# Side-chain changes in a minibinder against SixA

The target is the bacterial phosphohistidine phosphatase SixA.

Target sequence: MTEAVTDMRKLFLLRHAKSSWDDPSSEDFDRPLNGRGRKDAKRMGRHMAEQGFRPGIALVSAAARTVATWELIEPHLEGVPVAIEEELYEAGKSRLLDRLRRMDEHMDSVLLVGHNPGIGRLAEVLVDHHGDPALLAELAAKFPTGALAEIGLDIGHWGELEAGRGRLLSFVRPKDLETASPVADSAL

Starting binder sequence: QSDEHWSEEELEEKREYTLQLFEQNGVEITESELDSFLEENRGVQDDPLFVKAAKRLLRMIAAQQ

Computed backbone of the complex, before any changes:
Amino acid sequence: MTEAVTDMRKLFLLRHAKSSWDDPSSEDFDRPLNGRGRKDAKRMGRHMAEQGFRPGIALVSAAARTVATWELIEPHLEGVPVAIEEELYEAGKSRLLDRLRRMDEHMDSVLLVGHNPGIGRLAEVLVDHHGDPALLAELAAKFPTGALAEIGLDIGHWGELEAGRGRLLSFVRPKDLETASPVADSAL
Amino acid sequence: QSDEHWSEEELEEKREYTLQLFEQNGVEITESELDSFLEENRGVQDDPLFVKAAKRLLRMIAAQQ
């Protein structure tokens, strides 16, 4: 009997872009992005396209800021279906994990657009100590608004998803994209 | 050990938000009360939690006036 190639899945975790604090009369659910947040989201969408980060589906919290973040990314990732879900708003690590365990098995990759502390705690729990130590240290220090974590998952089925099954492949913050030159002149 | 603290910009945003929240509700907050509140919550990354804390402070101070 031939052993099957190990199935791998991929998870992208995105914290919504920077939101406005200008109007306390708004409910938190309805708080919009600020100008910097809109610029950051557009840049992240371009970055994802440039890196070939094309998830099979986007799961997006129904809060105004998470939806707006996705809407600014989506033009760069044409054809990615979206599920906007109220249960992702204020969801903690365990609820996010449970949601991911229910993913359609035909989805090889998922983008989750959500909130801290749930996003940050989920990222840390999934990757544990697996990844580049510098990236792990950055992740452990802060998961800022607009940041994207790329996590490889050592699972054959979404139902198997649990702590420690991830490896941090990349972690990109908005500040990492601000100084990116269209004319990159260094080779590494 | 991870210390997640607001940047100076984030701190100023939260200060302005809290001041406007009190102003819109006609409740006076002292500089000392505001400073203490912001220091106690500095680094909170859970936006809904911060908003709830500010509104709780509003109700508490309003009850004293």
């Amino acid at each position: 009997m031939t052993e099957a190639v190990t199935d791998m899945r991929k998870l992208f975790l995105l914290r919504h872009a920077k939101s406005s604090w200008d109007d306390p009369s708004s409910e938190d659910f309805d708080r919009p992005l600020n100008g910097r947040g809109r610029k950051d989201a557009k840049r992240m969408g371009r970055h994802m396209a440039e890196q070939g980060f094309r998830p099979g589906i986007a799961l997006v919290s129904a809060a105004a800021r998470t939806v707006a973040t996705w809407e600014l990314i989506e033009p760069h990732l044409e054809g990615v279906p979206v599920a906007i879900e109220e249960e992702l708003y204020e969801a903690g690590k365990s609820r996010l994990l449970d949601r991911l365990r229910r993913m359609d098995e035909h989805m090889d990759s998922v983008l989750l657009v959500g909130h801290n502390p749930g996003i940050g705690r989920l990222a840390e729990v999934l990757v544990d100590h697996h990844g580049d130590p510098a990236l792990l240290a950055e992740l452990a220090a802060k998961f800022p608004t607009g940041a994207l974590a790329e996590i490889g998952l050592d699972i054959g089925h979404w139902g198997e998803l649990e702590a420690g099954r991830g490896r941090l492949l990349s972690f990109v913050r908005p500040k990492d994209l601000e100084t990116a030159s269209p004319v990159a002149d260094s080779a590494l | 050990q991870s210390d997640e603290h607001w940047s100076e910009e984030e701190l100023e945003e939260k200060r302005e938000y809290t001041l406007q929240l009190f102003e819109q509700n006609g409740v006076e907050i002292t500089e000392s009360e505001l400073d203490s509140f912001l220091e106690e919550n500095r680094g909170v990354q859970d936006d809904p939690l911060f908003v709830k804390a500010a509104k709780r402070l509003l109700r508490m101070i309003a009850a004293q006036q």

Every structure and outcome described here is a computed prediction, and none has been measured.

## Q20→N

Shortening binder residue Q20 to asparagine is predicted to impair binding. In the starting design, this glutamine in helix 1 rests against P24, in a loop of the target. Asparagine keeps the amide but is shorter by a methylene group, so it may fall short of the proline ring. The variant's placement is too uncertain to confirm this, and the starting design remains the current lead.

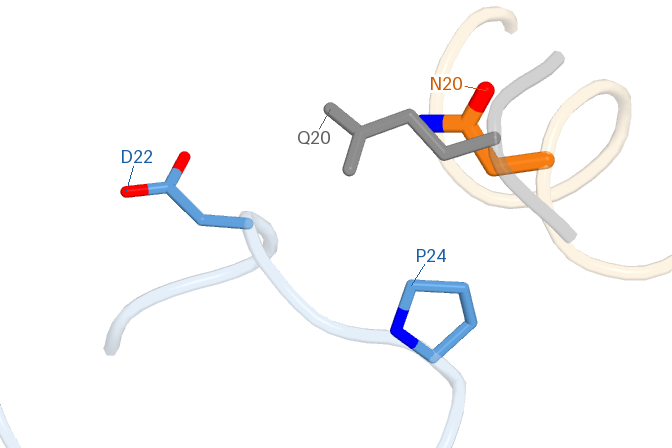
Q20→N near target D22 and P24, with the old side chain in gray, the new one in orange and target residues in blue. In every panel, a dashed line is a polar contact in that particular model; the text goes by what most predictions agree on, which may be fewer bonds.

## L21→F

Computed binding goes down with L21→F. The binder's leucine, next along helix 1, also lies against target P24, whereas the phenylalanine variant cannot be docked reliably. Both side chains are hydrophobic, which suggests that the larger, rigid ring is a poorer match in shape. L21 stays.

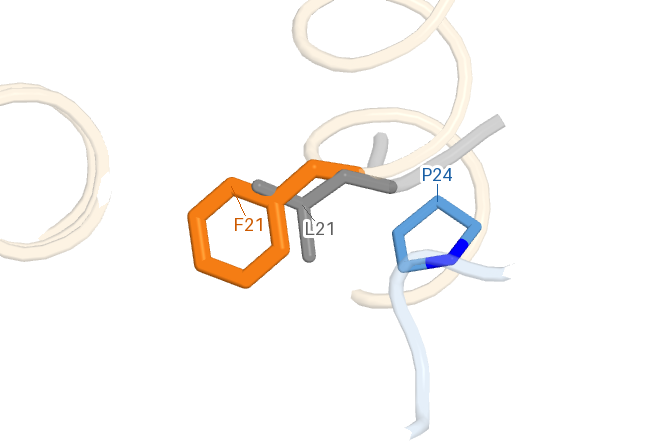
L21→F beside target P24.

## E9→M

The change E9→M brings a large predicted loss. In the current lead, this helix 1 glutamate only grazes target K18, and with methionine the binder has no dependable position. So light a contact hardly explains the size of the effect, although a negative charge may help at longer range near the target's basic residues. The change is dropped.

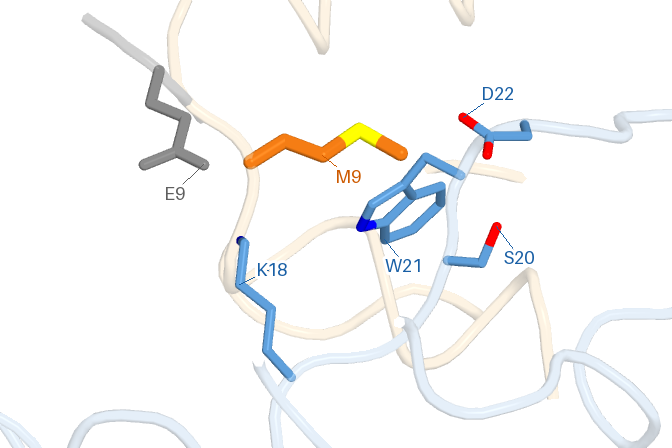
E9→M laid onto the earlier design's pose, with target K18, S20, W21 and D22.

## Y17→I

Replacing binder Y17 with isoleucine is predicted to impair binding severely. From helix 1, the tyrosine lies against both W21 and P24 of the target, and no trustworthy complex emerges without it. Aromatic rings pair well with tryptophan and proline, and a short, β-branched side chain probably cannot cover the same surface. The current lead keeps Y17.

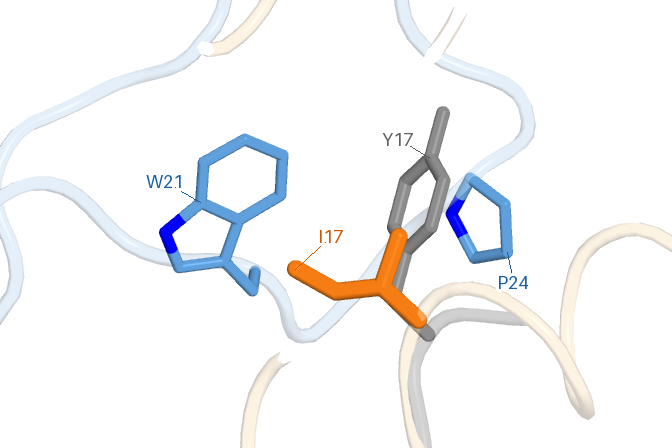
Y17→I superimposed on the earlier design's pose, with target W21 and P24.

## E10→R

With E10→R, computed binding falls sharply. The binder's glutamate, in helix 1, forms a salt bridge with target K142, while the arginine variant has no well-defined binding mode. Reversing the charge likely turns attraction into repulsion, and E10 is retained.

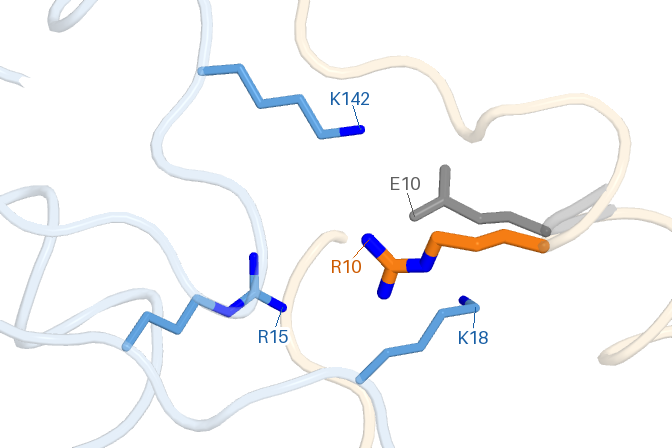
E10→R laid onto the earlier design's pose, with target R15, K18 and K142.

## D46→S

The change D46→S is predicted to improve binding. In the binder loop before helix 3, aspartate sits against target P117; serine instead makes a hydrogen bond to target E90. A neutral hydroxyl plausibly suits this acidic neighbor better than another carboxylate does.

The surrounding contacts shift too. Binder Q45 takes over the contact with target P117, while binder P48 loses target Y89 and binder V51 loses target D28. The binder's D47 also comes close to the like charge of that same D28. The predicted gain survives these apparent costs, and the variant becomes the current lead.

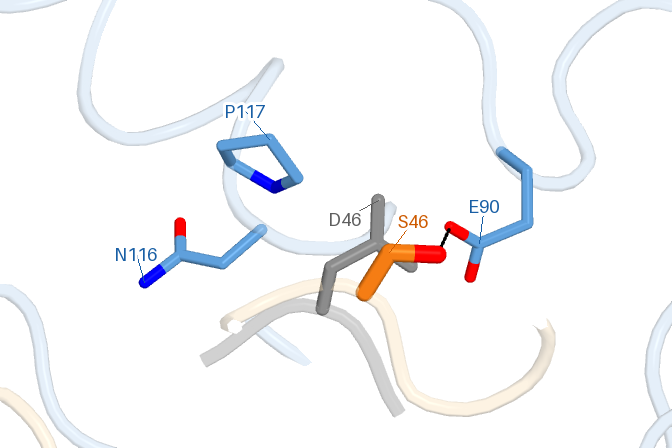
D46→S with target E90, N116 and P117.

## P48→A

Made on the lead carrying S46, P48→A gives a predicted gain. The proline, near the start of binder helix 3, touches target D28 and E90. Alanine keeps only the E90 contact, but binder V51 regains its contact with target D28. The smaller residue may let the helix settle more comfortably against the target's surface. A48 is carried forward with S46.

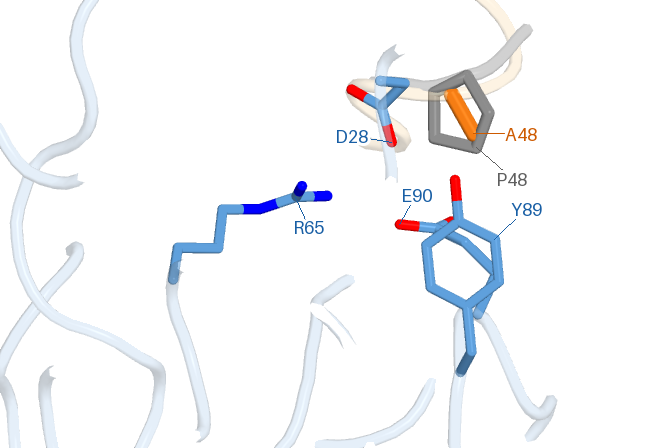
P48→A with target D28, R65, Y89 and E90.

## F22→H

Computed binding is essentially unchanged by F22→H. Neither phenylalanine nor histidine makes a lasting contact with the target from this position in binder helix 1, which may be why a more polar ring matters little. The current lead keeps F22.

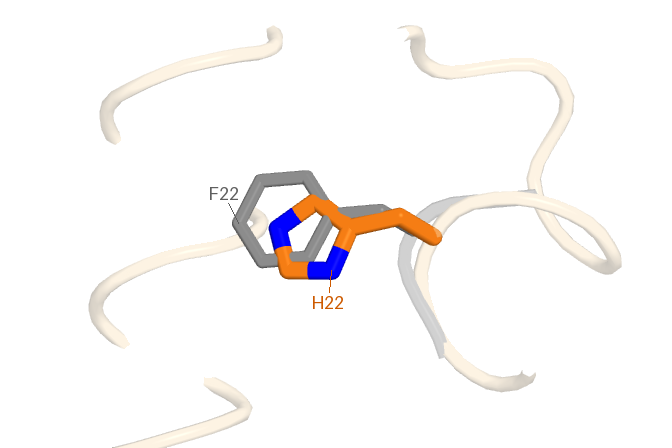
F22→H, with no target residue close enough to be drawn.

## S7→D

Computed binding goes up when binder S7 becomes aspartate. The serine, in the loop before helix 1, has no persistent partner on the target, and the aspartate just brushes target K142. That contact alone is a thin explanation, but extra negative charge near the lysine may add electrostatic attraction. D7 joins S46 and A48 in the current lead.

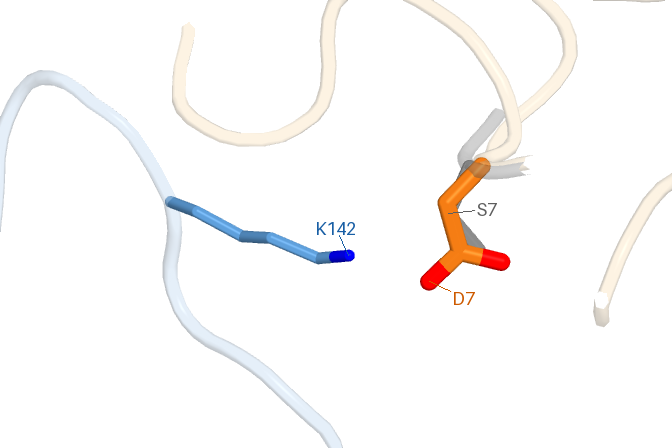
S7→D near target K142.

## Y17→L

A large predicted loss follows from Y17→L. The binder's tyrosine still spans target W21 and P24 in the current lead, but the leucine variant cannot be placed with any certainty. Leucine suits a helix better than isoleucine does, so β-branching alone is unlikely to explain the earlier result. Both variants point to a need for the tyrosine's broad aromatic side chain, and Y17 stays.

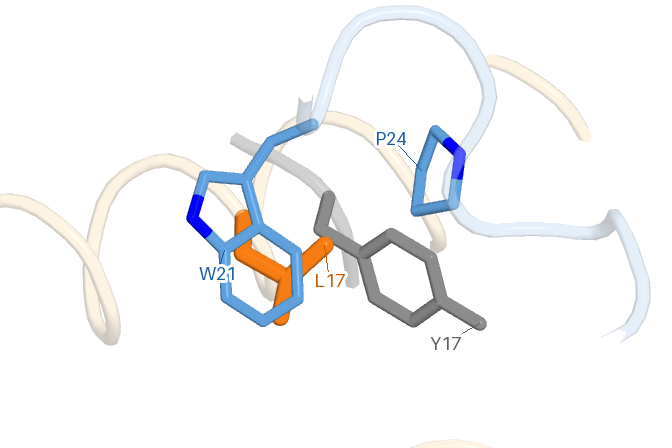
Y17→L beside target W21 and P24.

## M60→L

The change M60→L is predicted to leave binding about where it was. This position lies late in binder helix 3, where neither side chain engages the target consistently. The hydrophobic exchange appears to be tolerated, but it is not carried forward.

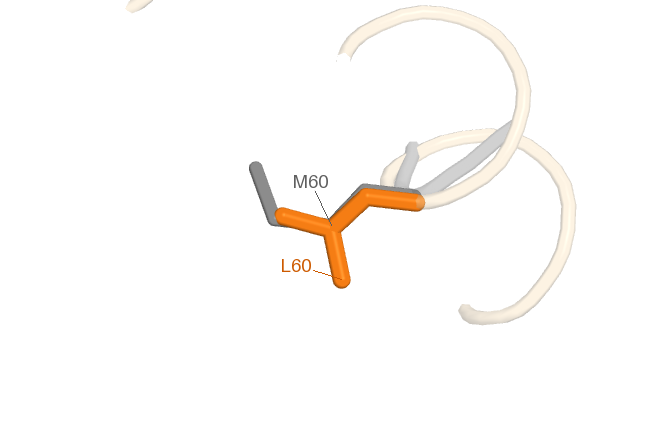
M60→L, with no target residue near enough to show.

## S32→A

Neither a predicted gain nor a loss comes of S32→A. Serine and alanine alike lack a stable target contact from this site in binder helix 2. Alanine generally favors helices, but no benefit shows here, and S32 remains.

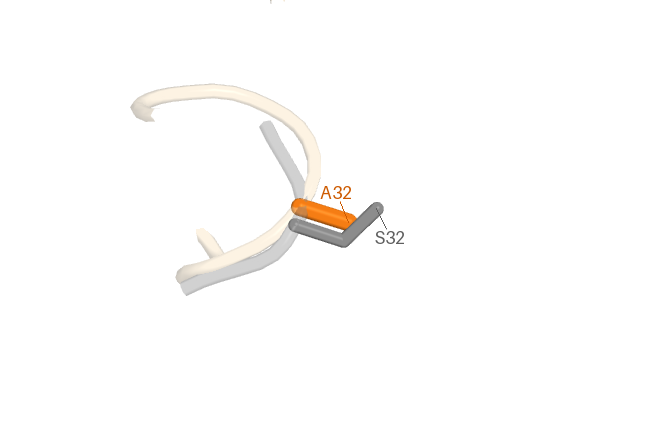
S32→A, with no target residue within drawing range.

## D47→P

Putting proline in place of binder D47 is predicted to impair binding greatly. At the start of helix 3, the aspartate lies against target W21 and forms a salt bridge with target R31. The proline variant yields no reliable bound arrangement. Loss of the charge pair is a likely cause, though proline's constraint on the backbone may contribute. The current lead keeps D47.

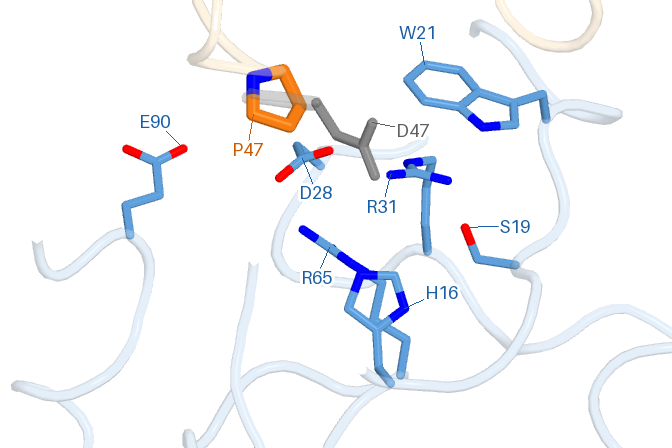
D47→P with target H16, S19, W21, D28, R31, R65 and E90.

## E16→S

Computed binding holds level with E16→S. Neither residue keeps up a contact with the target from this position in binder helix 1. The contrast with the changes at binder E9 and E10 suggests that the location of a negative charge matters more than the helix's net charge. The change is not adopted.

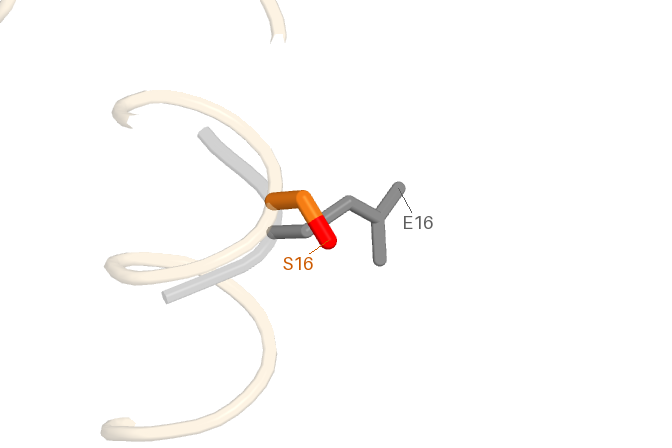
E16→S, with no target residue close enough to appear.

## S2→N

The change S2→N makes no appreciable difference to predicted binding. In the current lead, this serine near the binder's N terminus only skims target A140 and A141, and asparagine has no regular contact at all. Those light touches seem to contribute little, and S2 stays.

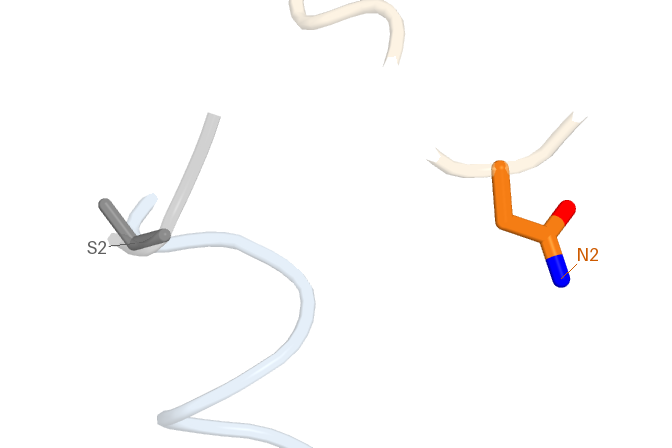
S2→N with the old binder laid onto the new pose and no target residue close enough to be drawn.

## The final design

The best design carries S7→D, D46→S and P48→A. It is predicted to bind far better than the starting design, and its interface is modelled with confidence.

Final binder sequence: QSDEHWDEEELEEKREYTLQLFEQNGVEITESELDSFLEENRGVQSDALFVKAAKRLLRMIAAQQ

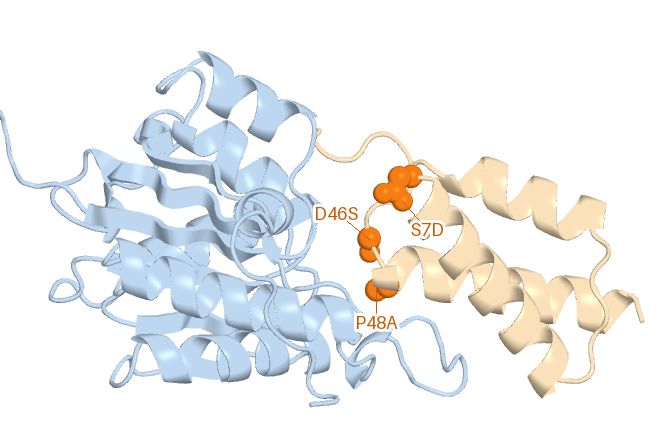
The whole final complex, with the target in pale blue, the binder in pale orange and the side chains that differ from the start as orange spheres.

## What SixA wants from a binder

The predictions favor a binder that covers W21 and P24 in the target's loop. Binder Y17 reaches both, and aliphatic replacements fare very poorly. Binder Q20 and L21 meet target P24 and are preferred to a shorter amide and a bulkier ring, respectively. Binder E13, K14, F50 and V51 also lie against target W21, and binder Q24 against target P24, though these positions were not varied.

Acidic side chains are favored opposite the target's basic residues. In the final model, binder E9, E10, E13 and D47 pair with target R36, K142, K18 and R31, respectively, and aspartate is preferred to serine at binder position 7. Beside the acidic target E90, the preference is for small, neutral residues: a hydrogen-bonding serine at binder position 46 and an alanine at 48.

The predictions argue against removing the charge at binder E9, reversing it at E10, giving up the ring at Y17, or having proline at 47 or 48. The changes tried at binder positions 2, 16, 22, 32 and 60, which make little or no contact with the target, offer no computed advantage.